# Minibinder design against a Mycobacteriaceae VOC family protein

Target sequence: MSVLRVLHLPEFYFGDDAVVAAFDDAGLGVLVAALEQAHVHGASQIEHPGHAHHFLVQASAADLELRADRVRWRLDRATITEMIDKLAALKHGTSGHHYVDIDTPAKTLVLSLNEYLDTSWINTPTVNL

Starting design, a 63-residue minibinder: PSIAEKLLEVADEMQKEFPERFAIDVYVARKAVENGDVELMEELYEKLSGKLEEAREEAEANQ

A model of the two together, with the target as the first chain:
């Protein structure tokens, strides 16, 4: 069973928000495959119990839309390439994270392998209110 | 000192010395304290103390 969770964190860094994508090794593989398929074909998806992920290539700056039952990733090709590269770098270790600049809903996307997978620490409106 | 005070001290040092590198770690540590989650605080204290020490050693090696 793979873990891939996407969370919006308010007031992450100097008052700016972040989005965290947290995953285990299996979830990392699923995410990379989806990004590679989107890069080649313009779109891809992950069907996951509880949340679907839809990837769409766009020319404009990267944005993520977080809904209760789905995450929509609208990414330019440069961001997709950057994400694939940083995810590949994460595979060299057992855990870790990298930061990617995005435009919406926050300035920062955190890609997090085998860290903070238990979301009990979150007090957001959509997860742990 | 309490586990909360110990964890916050580590988080404050991480934020001061490595503000970008450990931004997510500091965030989660502060949430654990805010929630009063003792088990998570103890786990984080051990993990983050190690990460901070490793980062300090890396920085010294690059001087």
């Amino acid at each position: 069973m793979s873990v891939l969770r996407v969370l919006h964190l308010p007031e992450f860094y100097f008052g700016d928000d972040a989005v965290v994508a947290a995953f285990d090794d299996a979830g990392l593989g699923v995410l990379v495959a989806a990004l590679e398929q989107a890069h080649v074909h313009g779109a891809s998806q992950i069907e996951h119990p509880g949340h679907a992920h839809h990837f769409l290539v766009q020319a404009s700056a990267a944005d993520l839309e977080l809904r209760a039952d789905r995450v929509r990733w609208r990414l330019d090709r440069a961001t997709i390439t950057e994400m694939i590269d940083k995810l590949a770098a994460l595979k060299h270790g057992t855990s870790g994270h990298h930061y990617v600049d995005i435009d919406t809903p926050a300035k920062t996307l955190v890609l997090s392998l085998n860290e903070y997978l238990d979301t009990s620490w979150i007090n957001t409106p959509t997860v742990n209110l | 000192p309490s586990i909360a005070e110990k964890l916050l001290e580590v988080a404050d040092e991480m934020q001061k010395e490595f503000p970008e590198r450990f931004a997510i770690d500091v965030y989660v540590a502060r949430k654990a304290v805010e929630n009063g989650d003792v088990e998570l605080m103890e786990e984080l204290y051990e993990k983050l103390s190690g990460k901070l020490e490793e980062a300090r050693e890396e920085a010294e090696a690059n001087q």

The site on this VOC family protein is rich in aromatic residues. The target's strands contribute Leu9, His97, Tyr99, Val110 and Ser112, and its loops contribute Pro10 through Phe14, Glu115, Tyr116, Ser120, Trp121 and Asn123. The binder meets it mainly with helix 2, assisted by the preceding loop and helix 3.

All structures, and all verdicts on whether binding rises, falls or holds, come from computation rather than measurement. Each trial edits the working design, the best so far, and is compared with it.

## Trial 1: E20I

E20I is predicted to be harmless, with no clear gain, so the working design is unchanged. In the binder's loop, Glu20 rests against target Tyr13 and makes a backbone hydrogen bond to target Tyr99. Isoleucine gives up the packing but keeps the bond, which suggests the acidic group is dispensable.

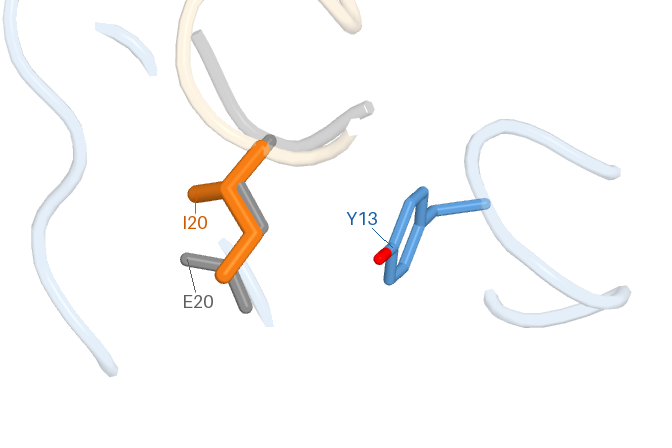
E20I beside target Tyr13, with the old side chain gray, the new one orange and target residues blue. In every panel, a dashed line is a polar contact in that particular model; the text counts only contacts that most of the models share.

## Trial 2: D25Q

D25Q is predicted to be very harmful. Asp25, on binder helix 2, hydrogen-bonds to target Tyr116 while lying near the like-charged Glu115. Glutamine removes that charge, yet the complex can no longer be modelled with confidence. The short carboxylate's bond may matter more than any repulsion.

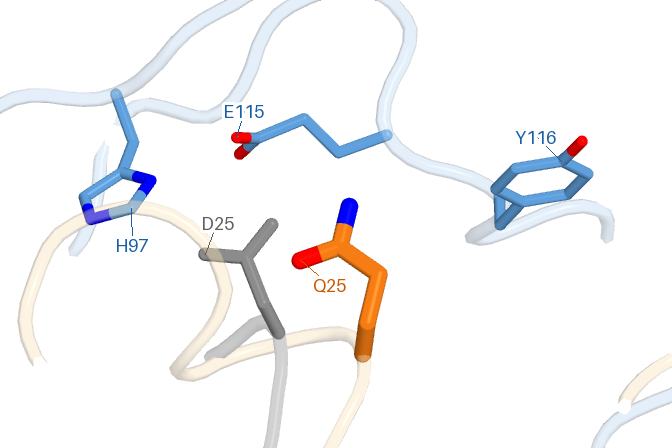
D25Q with target His97, Glu115 and Tyr116.

## Trial 3: Y27I

For Y27I the prediction is neutral, and the edit is not kept. Tyr27 on binder helix 2 touches target Leu9, Phe12 and Trp121 and hydrogen-bonds to the Pro10 backbone. Isoleucine retains only Leu9 and Phe12. The binder shifts, its Ile24 reaching target Glu115 and its Asn35 losing a bond to the Trp121 backbone. A smaller hydrophobic group appears sufficient here.

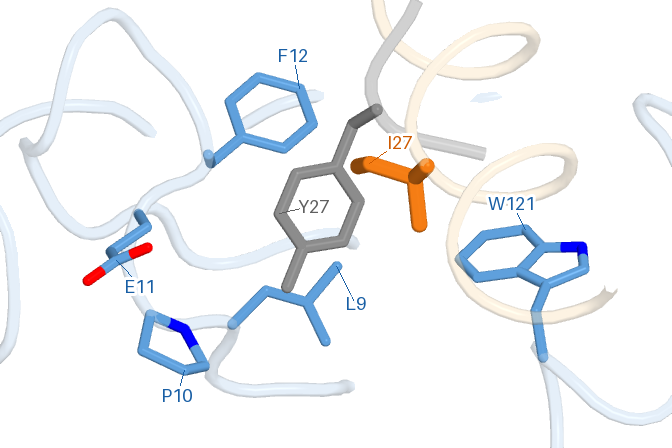
Y27I with target Leu9, Pro10, Glu11, Phe12 and Trp121.

## Trial 4: D25R

D25R is predicted to do severe harm. Arginine could in principle pair with target Glu115, but it removes the aspartate that bonds to target Tyr116, and no reliable pose emerges. As with glutamine, a longer side chain seems a poor substitute.

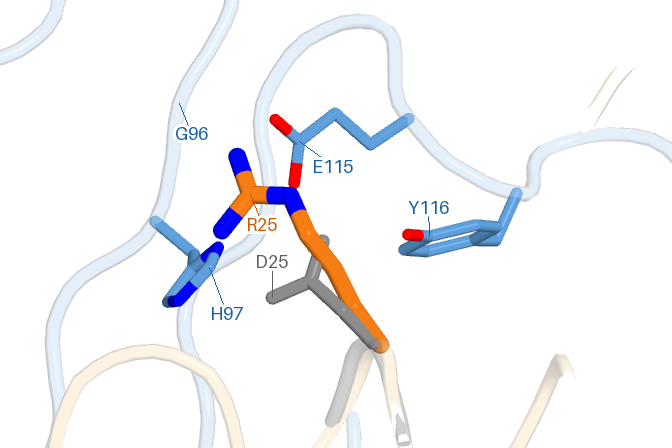
D25R, laid onto the working design's pose, near target His97, Glu115 and Tyr116.

## Trial 5: D25M and V28I

Together, D25M and V28I are predicted to be very harmful. Methionine cannot reproduce aspartate's hydrogen bond, and isoleucine adds bulk where binder Val28 sits against target Tyr116 and Trp121. The binder's placement becomes uncertain. Losing Asp25 could account for this, so the effect of Ile28 is unknown.

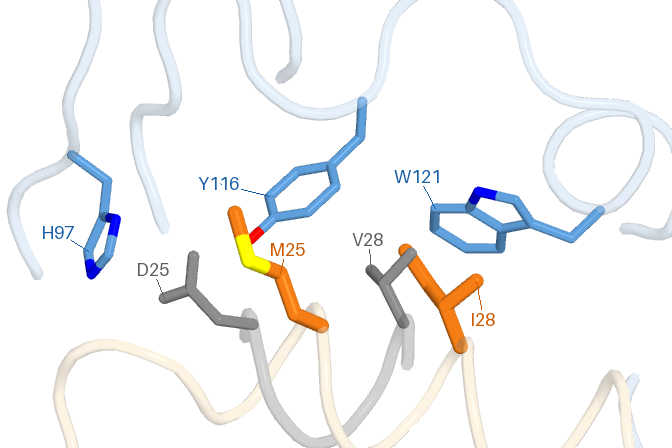
D25M and V28I with target His97, Tyr116 and Trp121.

## Trial 6: D25Q and L40Y

Pairing D25Q with L40Y is predicted to be strongly harmful. Leu40, on binder helix 3, only grazes target Trp121, and the variant with a tyrosine there yields no dependable complex. D25Q does the same alone, so all this shows is that Tyr40 does not rescue it.

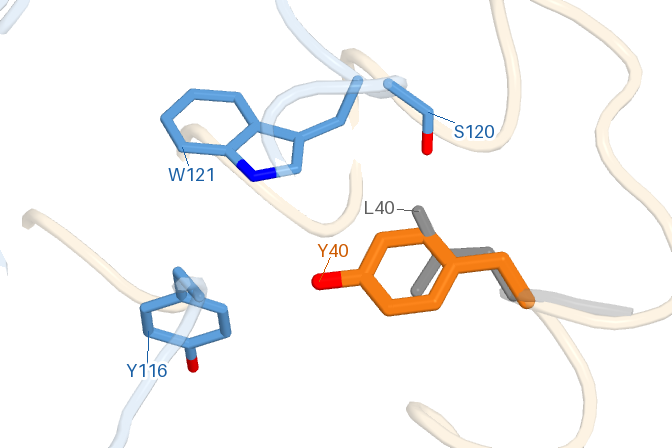
L40Y, laid onto the working design's pose, near target Tyr116, Ser120 and Trp121.

## Trial 7: F22D and L48Y

F22D with L48Y is predicted to be harmful. Position 22 on binder helix 2 stays marginal, brushing target Tyr99 before and both His97 and Tyr99 afterward. On helix 3, Tyr48 turns leucine's faint contact with target Tyr116 into a hydrogen bond. The contacts do not explain the decline. Replacing hydrophobic residues with more polar ones may disturb the binder's own packing.

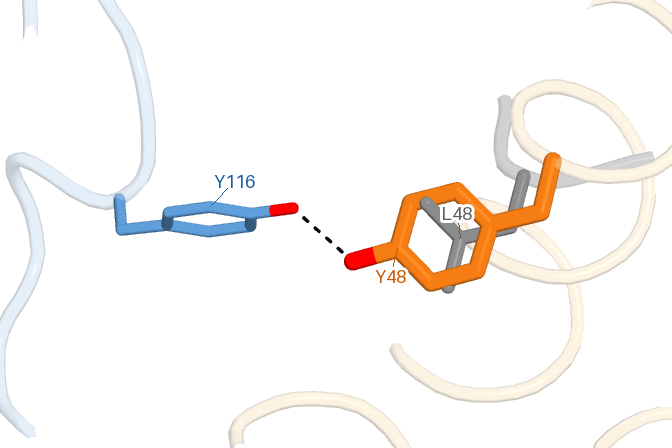
L48Y beside target Tyr116.

## Trial 8: K31S

K31S is predicted to be very helpful, and this variant becomes the working design. Lys31 on binder helix 2 lies against target Trp121, whereas serine makes no lasting contact. Elsewhere, binder Gln15 gains packing with target Phe14, Ala23 with Tyr13, and Ile24 with Glu115, while Asn35 loses its bond to the Trp121 backbone. Removing lysine's length or charge may let the helix settle more favorably along the site.

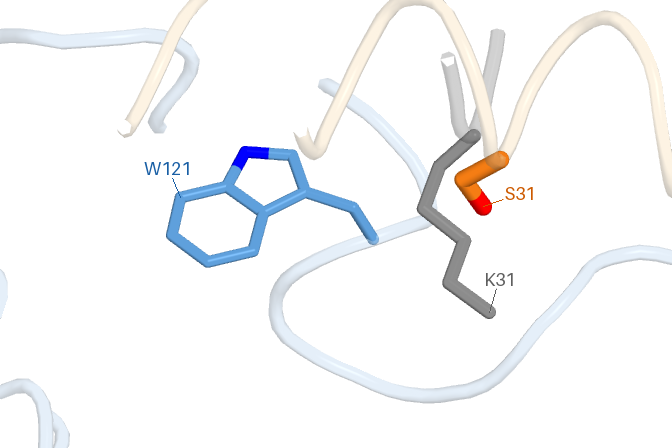
K31S beside target Trp121.

## Trial 9: I24L and Y27F

The prediction for I24L plus Y27F is strongly harmful. Binder Ile24 now sits among target Phe12, His97, Glu115, Tyr116 and Trp121, and leucine keeps all but His97. Phe27 loses Trp121. Binder Arg21 gains a backbone bond to target His97, while Glu20 stops packing against Tyr99. Position 27 tolerated isoleucine earlier, so leucine's different branching is the likelier cause, though neither edit is isolated.

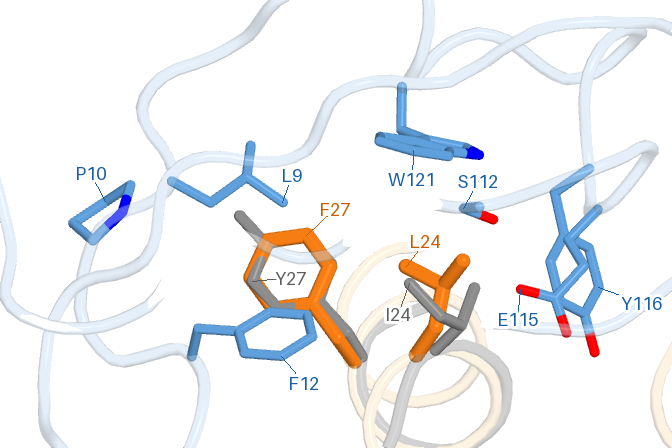
I24L and Y27F among target Leu9, Phe12, Glu115, Tyr116 and Trp121.

## Trial 10: A23Y and I24V

Combining A23Y and I24V is predicted to be very harmful. On binder helix 2, a large ring replaces the methyl group tucked against target Phe12 and Tyr13, and the central isoleucine loses a carbon. The model finds no trustworthy arrangement. Crowding at 23, a gap at 24, or both could be responsible.

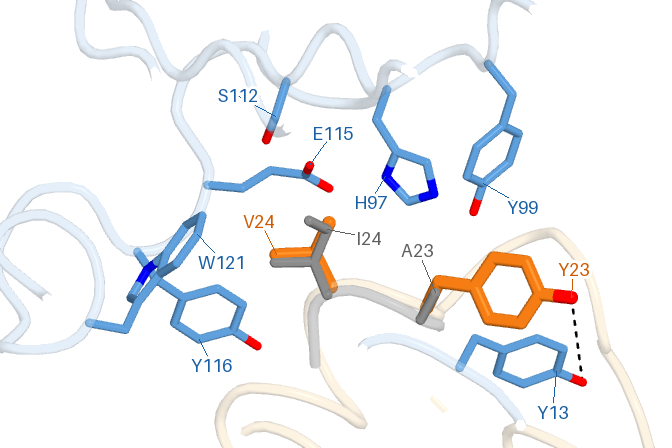
A23Y and I24V with target Tyr13, His97, Tyr99, Tyr116 and Trp121.

## Trial 11: E20D and D25P

Severe harm is predicted for E20D with D25P. Aspartate shortens binder Glu20, which now packs against target Tyr99 and makes backbone bonds to it and His97. Proline removes Asp25's bond and packing with target Tyr116 and may distort helix 2. The pose is unresolved, and the change at 25 could be enough to explain that.

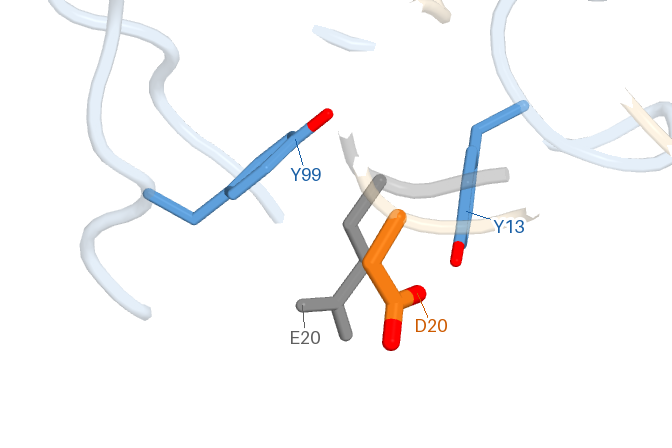
E20D, laid onto the working design's pose, near target Tyr13 and Tyr99.

## Trial 12: A23H

A23H is predicted to be very harmful. Histidine keeps alanine's contacts with target Phe12 and Tyr13 and adds packing and a hydrogen bond with Tyr99, while binder Lys47 reaches Tyr116. However, binder Glu20 loses its backbone bond to target His97 and its packing with Tyr99. The ring probably wins its contacts by displacing the neighboring loop.

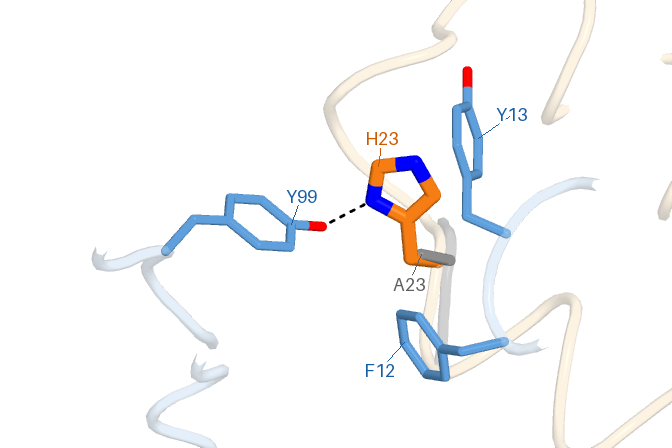
A23H with target Phe12, Tyr13 and Tyr99.

## Trial 13: R21L

R21L is predicted to be harmless but no better, and is not carried forward. At the start of binder helix 2, arginine and leucine alike only skim target His97. With so little contact, the positive charge seems to contribute little.

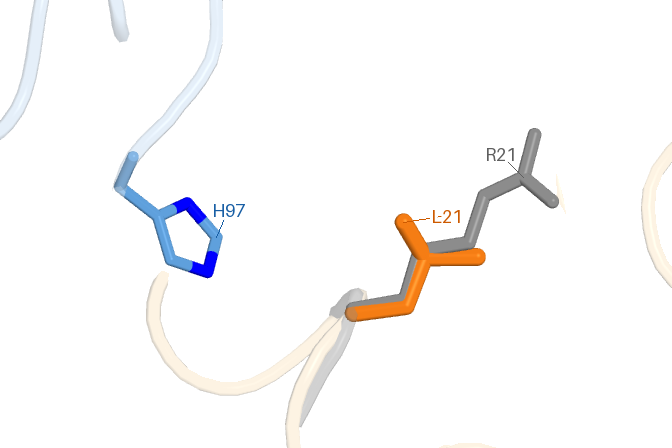
R21L beside target His97.

## Trial 14: A23Y and I24P

Made together, A23Y and I24P are predicted to be highly harmful. Binder Tyr23 trades target Phe12 for Phe14, whose backbone it hydrogen-bonds, and Pro24 loses target Glu115 and Trp121. Binder Gln15 also leaves Phe14, and Glu20 stops packing on Tyr99. The ring may intrude on its neighbors while proline underfills the center, but their shares cannot be separated.

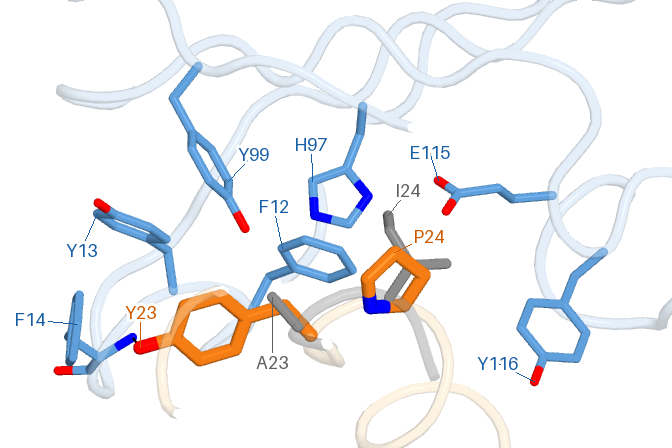
A23Y and I24P with target Phe12, Tyr13, Phe14, His97 and Tyr116.

## Trial 15: S31Q and E53K

S31Q with E53K is predicted to be helpful, and both enter the working design. Binder Gln31 restores packing against target Trp121, this time without lysine's charge, although Ile24 loses touch with Glu115 and Trp121. Position 53 on helix 3 has no stable target contact before or after. Glutamine offers the more visible explanation, but the charge reversal could act through helix stability or longer-range electrostatics.

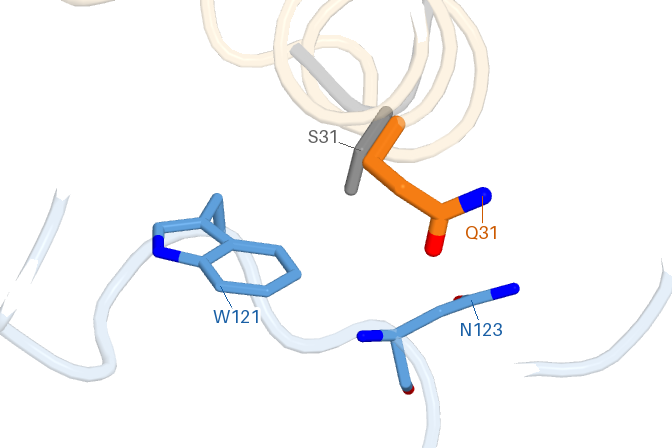
S31Q with target Trp121 and Asn123.

## Trial 16: L44V

L44V, despite removing just one carbon, is predicted to be very harmful. Leu44 reaches from binder helix 3 to target Tyr116, and valine falls short. Across the interface, binder Pro19 gains a backbone bond to target Tyr13 while Glu20 loses its packing there. Leucine's reach seems to help hold the binder in position.

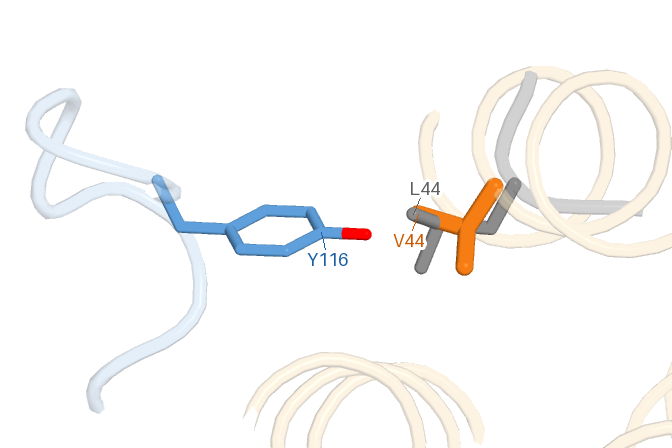
L44V beside target Tyr116.

## Trial 17: E20G

For E20G, the predicted harm is large. Glycine keeps the backbone bonds to target His97 and Tyr99 and adds one to Tyr13, but loses glutamate's packing on both tyrosines. Binder Pro19 also parts from target Phe14. Since isoleucine was tolerated earlier, the problem is probably a bare, more flexible loop rather than the missing charge.

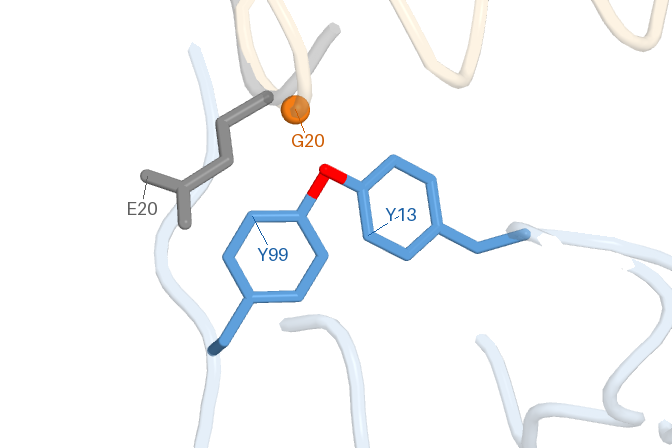
E20G with target Tyr13 and Tyr99.

## Trial 18: N35D

N35D is predicted to be harmful. Asn35, late in binder helix 2, lightly touches target Ser120, Trp121 and Asn123. Aspartate forms a hydrogen bond to Ser120, and binder Ile24 and Lys47 gain contacts with target Glu115 and Tyr116 respectively. Binder Gln31, however, comes off Trp121, a loss that may outweigh these additions.

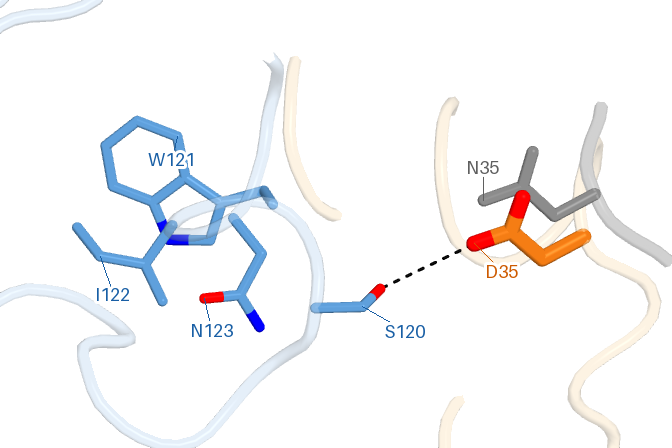
N35D with target Ser120, Trp121, Ile122 and Asn123.

## Trial 19: A23G and K51Y

A23G alongside K51Y is predicted to be very harmful. Binder Gly23 exchanges packing on target Phe12 and Tyr13 for a backbone bond to Tyr13. On helix 3, Tyr51 loses lysine's slight touch on target Tyr116. Binder Gln15 picks up Tyr13, but Pro19 loses Phe14, and Glu20 loses its Tyr13 packing and His97 bond. These shifts cluster near the helix-weakening glycine, which suggests, without proving, that it is the cause.

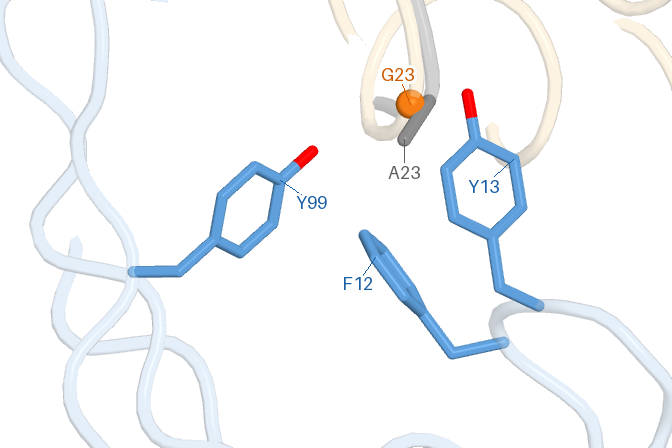
A23G with target Phe12, Tyr13 and Tyr99.

## Final design

The best design comes from trial 15 and differs from the start by K31Q and E53K. It is predicted to bind far better than the starting design, with a confidently modelled interface.

Final sequence: PSIAEKLLEVADEMQKEFPERFAIDVYVARQAVENGDVELMEELYEKLSGKLKEAREEAEANQ

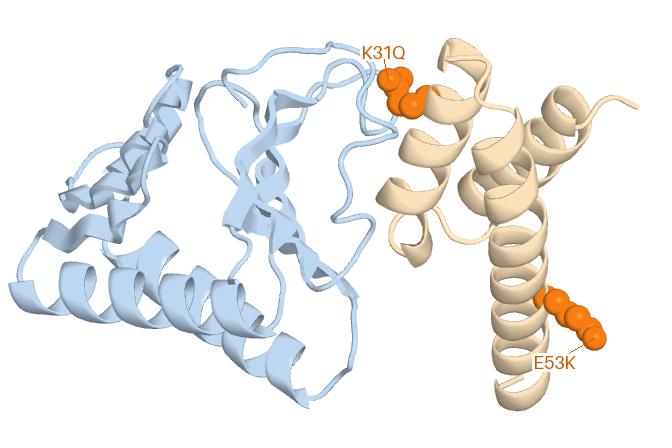
The final complex, with the target pale blue, the binder pale orange and the K31Q and E53K side chains as orange spheres.

## What this target wants from a binder

The predictions favor a helix fitted closely to the target's aromatic residues. At its center, binder Ile24 lies against target Phe12, His97 and Tyr116, and alanine at 23 suits the space by Phe12 and Tyr13. Target Tyr116 is best served by a short, hydrogen-bonding aspartate at binder position 25 and leucine's reach at 44, with Val28 bridging to Trp121.

Binder position 27 accepts tyrosine or isoleucine against target Leu9 and Phe12. At 31, beside target Trp121, neutral polar residues are favored over lysine, with glutamine best when accompanied by Lys53. Position 20 takes glutamate or isoleucine while its backbone bonds to the target strand at Tyr99, and nearby Gln15 and Pro19 cover target Phe14.

The predictions argue against replacing the binder's Asp25, even to complement target Glu115, and against a ring at 23, glycine at 20, valine at 44 or aspartate at 35. Changes at 24 also fare badly, though they appear only in pairs. An added hydrogen bond is not favored when it comes at the cost of the surrounding packing.